Recognition of a thioredoxin-dependent peroxiredoxin by a helical minibinder

The target, a thioredoxin-dependent peroxiredoxin, has the sequence: MSAGNAQIGKPAPDFTATAVMPDGQFKDLKLSDYRGKYVVFFFYPLDFTFVCPTEIIAFSDRVEEFKKLNTEVIAASVDSHFSHLAWTNSPRKDGGLGPMKIPLVSDTRHTISKDYGVLKEDEGISFRGLFIIDEKGILRQITINDLPVGRSVDETLRLVQAFQHTDKYGEGEFS

The starting binder, 63 residues long, has the sequence: MDEEFLEELRELARYFRRVQKRILSSGEDDEEIERQLRRARRELIRRFDELQRRYEAEQRARQ

Here is the predicted structure of the unmutated complex.
């Protein structure tokens, strides 16, 4: 169980932080600006690790499938936005991300990771956490893994679709 | 971001890739390779922090 402020059924912790945008520009990204859309927000431990960033790349390569569901995808780590930018300029064949179609948020103060309950305090890095936040900013799903397992684009898409169906059914289907 | 800083980031990342390749092809055992890769990454991140501080100081000086 995460120890942060992230609780299913409650507003997801808000934040403003610098992100590297898909066009390569730095922009301050505020979570509450995403009202009206679902958000898939996930953490990864570190930039420039020597483990293949296959999951991060898969979410980026398939981001249009989320956008068709009125859903945005955002990633974060504790590294600076300068590190993020450099990693996107590293070829995938060398373990880099290459060009990314999703924003990469910089959590250098660790406050976002702490608020979401994914900060490894002793190491100053994040667990692999994935959060689904609905159109009203309410946290609907928490997935946190210590190991590099279990975060698939297909499962995340299925969950978003399931929540959206429930939203629609509950809002008007009993008339 | 000005082009000079962007090119410095790219050059630092290219240098790191060369160091990474040397470590991986060094012939050392896996434990030593991992130790050297972690050390190299820490140094890379330190250099990115230095570049960021310089960029921020230059932006303030332009006011």
């Amino acid at each position: 169980m995460s120890a942060g402020n992230a609780q299913i059924g409650k507003p997801a912790p808000d934040f403003t932080a610098t992100a590297v945008m898909p066009d390569g520009q730095f922009k301050d990204l505020k979570l509450s600006d995403y009202r009206g859309k679902y958000v898939v927000f996930f953490f990864y431990p570190l930039d420039f690790t020597f483990v293949c960033p296959t999951e991060i790349i898969a979410f980026s390569d398939r981001v249009e499938e989320f956008k068709k569901l009125n859903t945005e995808v955002i990633a974060a780590s504790v590294d600076s936005h300068f590190s993020h930018l450099a990693w996107t300029n590293s070829p995938r064949k060398d373990g880099g991300l290459g060009p990314m179609k999703i924003p990469l948020v910089s959590d250098t103060r660790h406050t976002i990771s702490k608020d979401y309950g994914v900060l490894k305090e002793d190491e100053g890095i994040s667990f692999r956490g994935l959060f689904i936040i609905d159109e009203k900013g309410i946290l609907r799903q928490i997935t946190i893994n210590d190991l590099p397992v279990g975060r698939s684009v297909d499962e995340t898409l299925r969950l978003v679709q399931a929540f959206q169906h429930t939203d629609k059914y509950g809002e008007g289907e009993f008339s | 971001m000005d082009e000079e800083f962007l090119e410095e980031l790219r050059e630092l990342a290219r240098y790191f890739r060369r160091v990474q390749k040397r470590i991986l092809s060094s012939g050392e055992d896996d434990e030593e390779i991992e130790r050297q890769l972690r050390r190299a990454r820490r140094e890379l991140i330190r250099r990115f922090d230095e570049l960021q501080r310089r960029y921020e100081a230059e932006q303030r000086a332009r006011q």

On the target, the site combines loop residues L46 to F50, D79 and S80 with a helical stretch bearing H81, F82, S83, L85, A86 and N89. Target F26 lies on a strand, and S90, D94, G95 and G96 complete the surface. All structures and binding effects described here are computed and would need to be confirmed by experiment.

Every mutation is in the binder, and each variant is compared with the template, the best design up to that point. The starting template has no reliably modelled position on the target, so its contacts cannot be assigned.

1. K21E reverses a charge in the binder's first helix, and R41A removes a long cationic side chain from the second. Neither original residue has a known partner. Computed binding goes down, and the template stays. The variant is also placed with little confidence, so contacts cannot explain the loss.

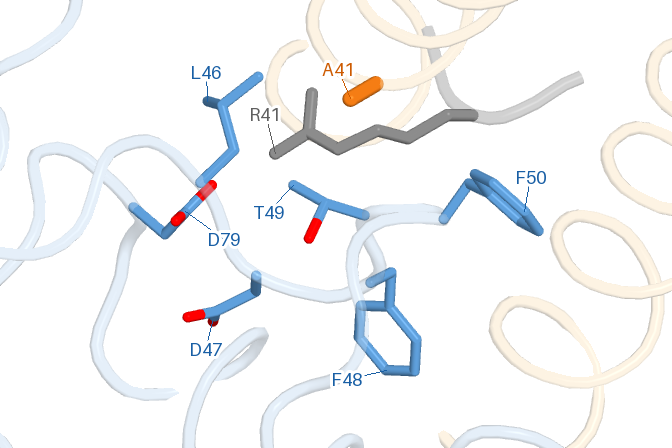
R41A near target L46 to F50 and D79, with the old side chain gray, the new one orange and target residues blue. In every panel, a dashed line is a polar contact in that particular model; the text goes by what most predictions agree on, which may be fewer bonds.

2. L9M exchanges a branched hydrophobic residue in the first helix, its contacts unknown, for a more flexible one. The mutation is predicted to be harmless but brings no gain, and it is not kept. The binder's position remains uncertain; the similar size and chemistry of the two residues may account for the tie.

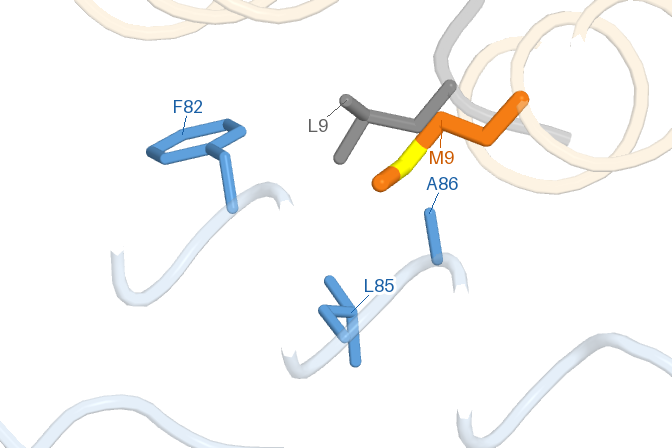
L9M with target F82, L85 and A86.

3. R10T shortens and neutralizes a side chain in the first helix, while L37F puts an aromatic ring in the second. Neither starting residue has assignable contacts. The pair is predicted to be harmful and is dropped. No dependable complex emerges to show why, although threonine generally suits helices less well than arginine.

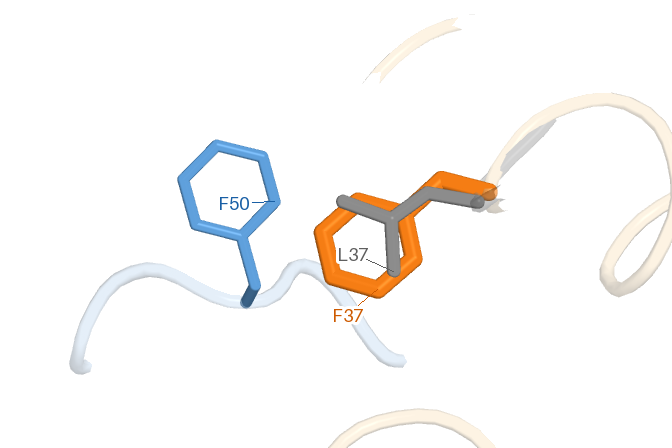
L37F with target F50, the old binder laid onto the new pose.

4. L9N and R41Q place neutral amides at a hydrophobic position in the first helix and a cationic one in the second, both without established partners. Computed binding falls, leaving the template unchanged. The geometry is still unresolved. Both variants lacking binder R41 fare worse, but each carries a second mutation that could be responsible.

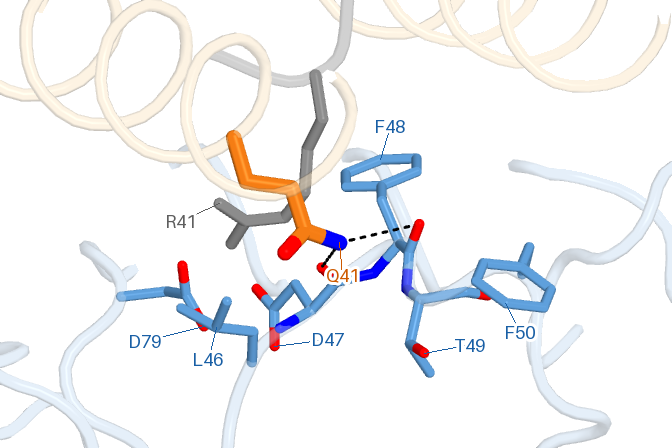
R41Q with target L46 to F50 and D79.

5. F16E trades a ring in the first helix for a carboxylate, and R38M makes a charged position in the second hydrophobic. What the old residues touch is unknown. Predicted binding goes down and neither mutation is retained. With no trustworthy model of the complex, the cause stays open.

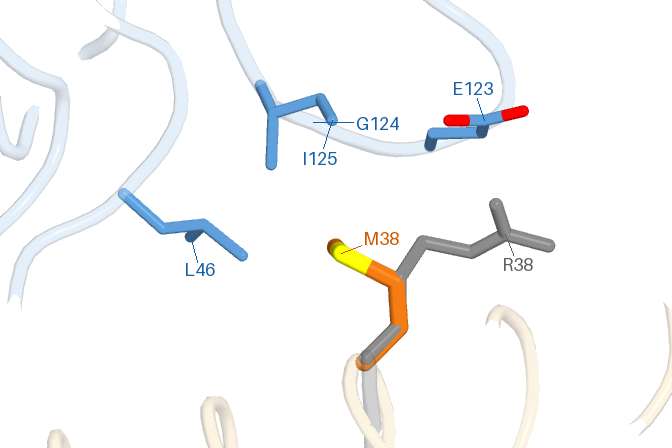
R38M with target L46, E123, G124 and I125, the old binder laid onto the new pose.

6. L37Y and F48R replace two hydrophobic residues of the binder's second helix, neither with defined contacts, by a phenol and a cation. The combination is predicted to be harmful and is set aside. Lost nonpolar surface is a possible reason, but the binder's placement is too doubtful to tell.

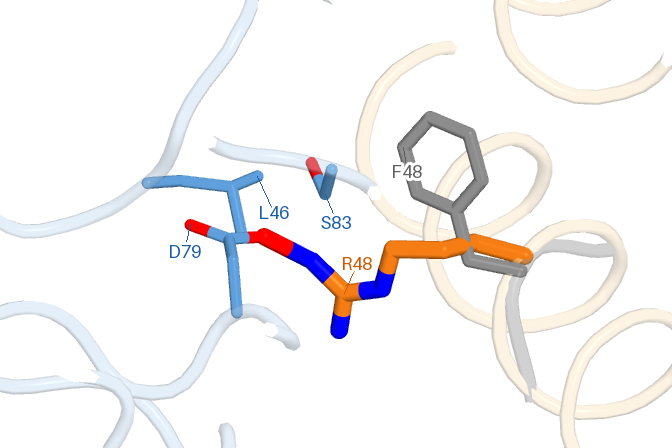
Binder mutation F48R with target L46, D79 and S83, the old binder laid onto the new pose.

7. E11A and R17M remove opposite charges from the first helix, at positions whose partners are undetermined. Computed binding goes up, and this variant becomes the template. The binder now adopts a confident pose, with M17 lying against target F48, S90, D94 and G95, while A11 makes no lasting contact. Methionine plausibly offers the target's ring a better nonpolar neighbour, though this pair cannot separate the two mutations.

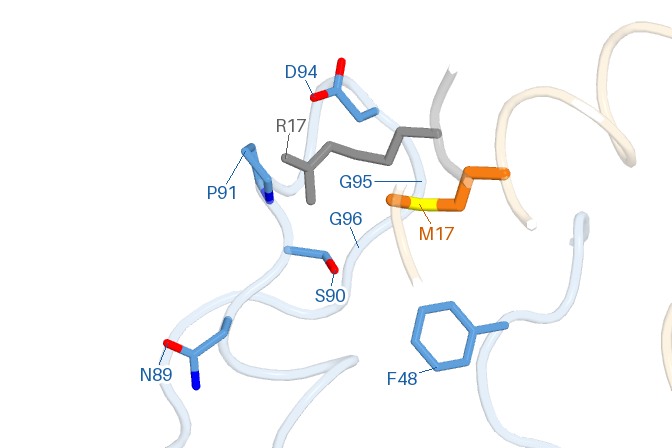
R17M with target F48, N89, S90, P91 and D94 to G96.

8. Y15H and F16H introduce adjacent histidines into the first helix. Binder Y15 has no stable contact with the target, whereas F16 rests on target F48. The pair is predicted to be helpful, and both are carried forward. H15 stays out of the interface and H16 still meets target F48, so a smaller, more polar ring appears acceptable there. Binder R41 loses a hydrogen bond to the backbone of target D47, and the contacts do not account for the gain.

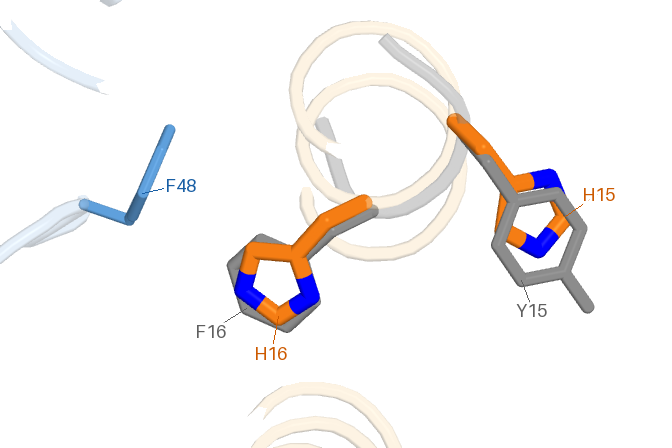
F16H and Y15H with target F48.

9. K21L substitutes a hydrophobic residue for a first-helix lysine that only grazes target D94. Computed binding goes down, so the lysine stays. L21 does reach target F50, showing that a new nonpolar contact need not improve a design. A positive charge near the target's aspartate may be worth more, even at the edge of contact.

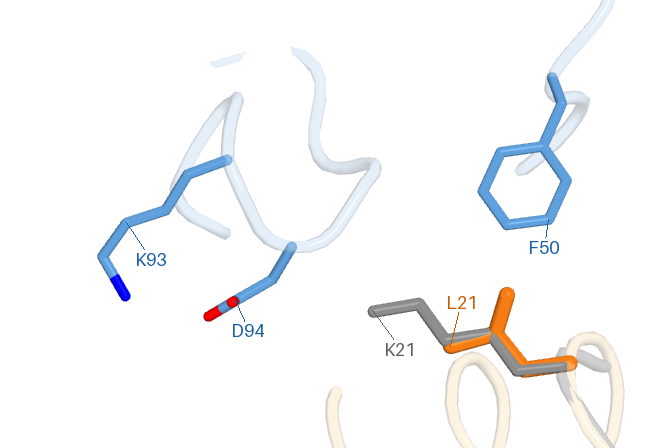
K21L with target F50, K93 and D94.

10. A13F enlarges a first-helix residue that sits against target F48. F48E makes an acid of the binder's own F48, which in the second helix touches target F48, F82, S83 and A86. Predicted binding drops steeply, and the variant is discarded. The binder no longer has a well-defined position. A ring may crowd the space that fits alanine, and a carboxylate would be costly to bury on this largely nonpolar patch; either could suffice.

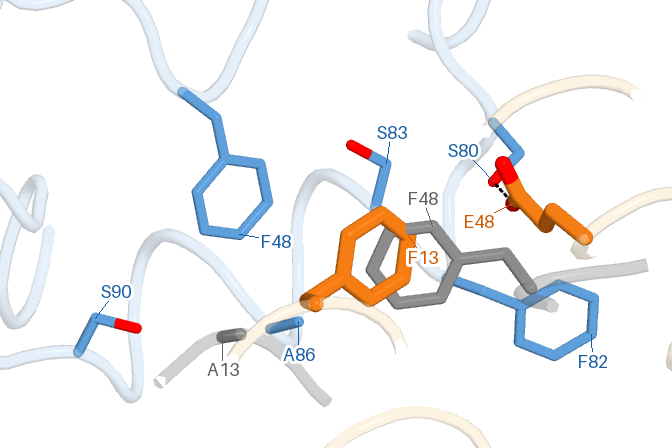
Binder mutations F48E and A13F with target F48, S80, F82, S83, A86 and S90.

11. E31A and L37H both alter the second helix, where E31 has no persistent target partner and L37 leans on target F50. Computed binding rises, and both mutations enter the template. A31 remains clear of the target, while H37 preserves the contact with target F50. The imidazole may pair well with that ring, or alanine may steady the helix, but the contacts do not decide between them.

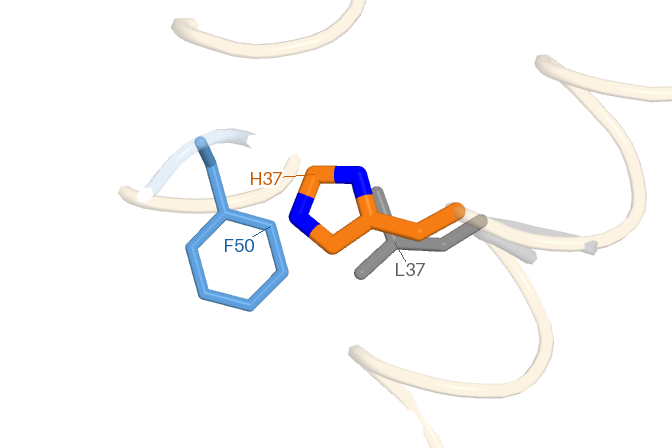
L37H with target F50.

12. Q20G strips a first-helix side chain that hydrogen-bonds to the backbone of target F48, and L44Y enlarges a second-helix residue packed against the same phenylalanine. Together they are predicted to be very harmful, and the template stands. Confidence in the pose is lost. Glycine removes the hydrogen-bonding group and tends to weaken helices, while tyrosine may overfill the space beside the ring, so the blame cannot be divided.

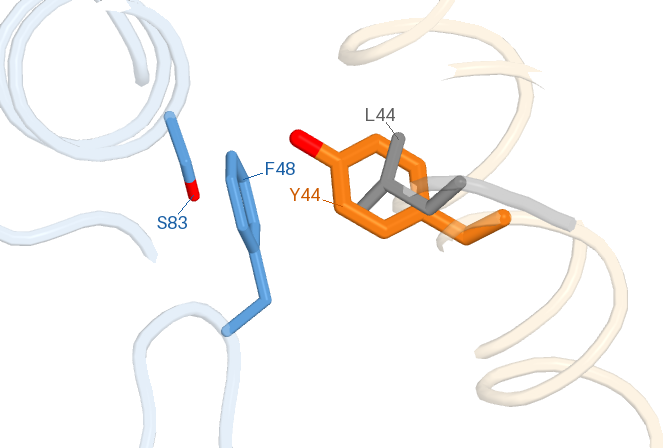
L44Y with target F48 and S83.

13. Q52I and Y55R change two residues late in the second helix, both of which touch target F82. Computed binding goes down sharply, and neither is kept. I52 maintains its contact, but R55 has no steady partner, and binder L9 parts from target L85 and A86. Losing the tyrosine ring may loosen this whole end of the interface, though isoleucine could contribute.

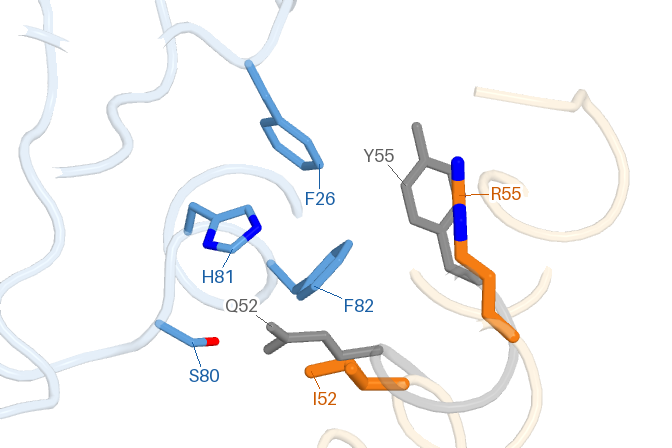
Q52I and Y55R with target F26, S80, H81 and F82.

14. E34D shortens a second-helix acid that makes no regular target contact, and Y55H puts a smaller ring in place of the tyrosine against target F82. The predicted loss of binding is large, so the template is unchanged. H55 still touches target F82 and D34 stays uninvolved, but binder L9 loses target A86. Both replacements of Y55 thus accompany large losses, suggesting that its broad ring matters. Neither is isolated, however, and aspartate is a poorer helix former than glutamate.

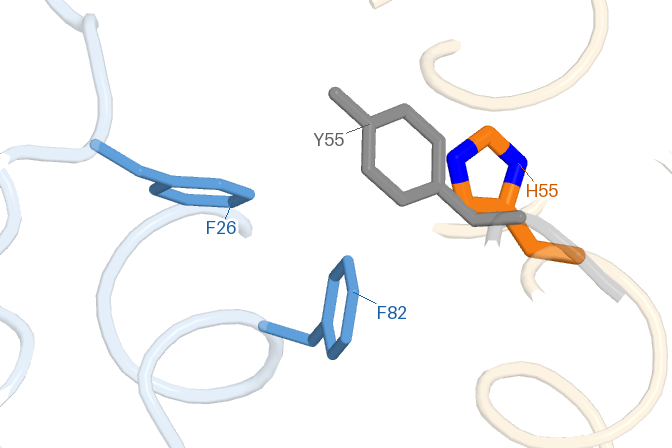
Y55H with target F26 and F82.

15. M17R returns arginine to the first-helix position where methionine contacts target F48, S90, D94 and G95. Computed binding falls markedly, and methionine is retained. R17 touches target D94, forms a salt bridge with it and hydrogen-bonds to its backbone, but gives up the other partners. This single mutation shows that the predictions prefer methionine here, probably because covering target F48 is worth more than polar bonds that compete with water.

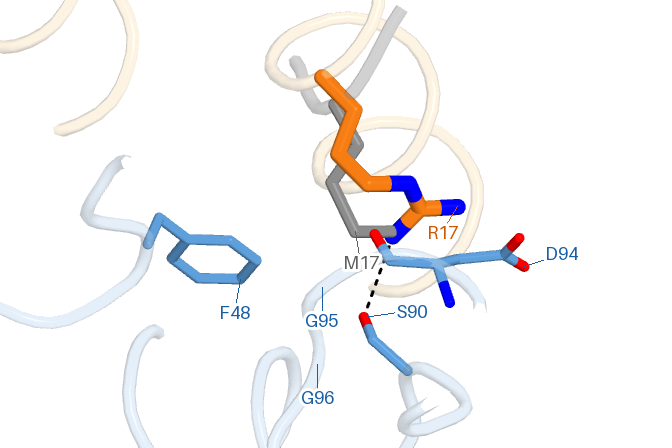
M17R with target F48, S90, D94, G95 and G96.

16. I45M replaces a branched second-helix residue, which has no consistent target contact, with an unbranched one. The mutation is predicted to be helpful and is adopted. M45 reaches target F48 and S83, and binder R41 regains its hydrogen bond to the backbone of target D47. In exchange, binder M17 loses target D94, and Q20 its hydrogen bond to the backbone of target F48. Methionine's longer reach likely completes the packing around that ring.

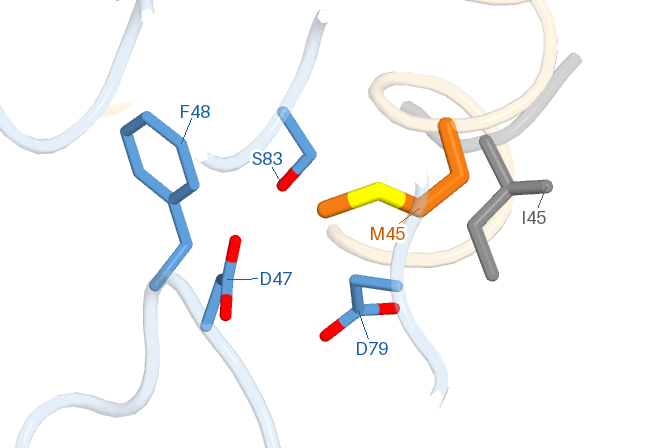
I45M with target D47, F48, D79 and S83.

Variant 16 is the best design overall, with a confidently modelled interface and predicted binding far above that of the start. It carries E11A, Y15H, F16H, R17M, E31A, L37H and I45M, giving the sequence: MDEEFLEELRALARHHMRVQKRILSSGEDDAEIERQHRRARRELMRRFDELQRRYEAEQRARQ

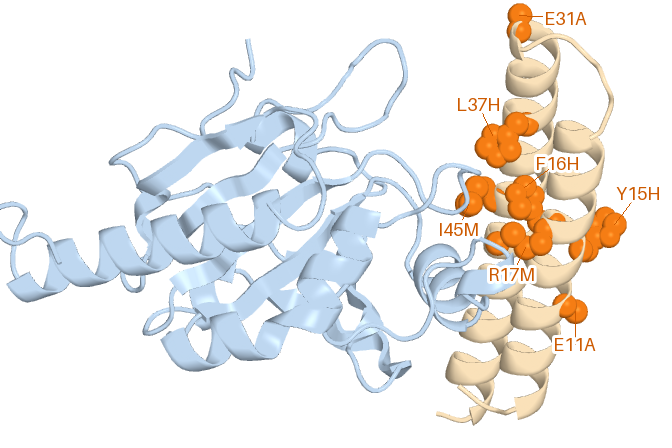
The final complex, with the target pale blue, the binder pale orange and side chains that differ from the start as orange spheres.

The predictions favor a binder that covers three target phenylalanines. Target F48 is central, surrounded by binder A13, H16, M17, L44, M45 and F48. Single mutations support flexible, nonpolar methionine at 17 and 45. Paired mutations suggest, less firmly, keeping position 13 small, 44 aliphatic and the binder's 48 aromatic.

Target F82 is met by binder M1, L9, L51, Q52 and Y55, with tyrosine the preferred residue among those tried at 55. Target F50 is met by binder Q20, L24 and H37, a mixture of polar and nonpolar side chains. Specific polar links complete the interface: binder R10 hydrogen-bonds to target N89, and binder R41 forms a salt bridge with target D79 besides bonding to the backbone of target D47.

The predictions disfavor arginine at binder position 17, despite its salt bridge, and leucine at 21, despite its added packing. On the evidence of paired mutations, they also advise against charge at 48 or 55, bulky rings at 13 or 44, and glycine at 20.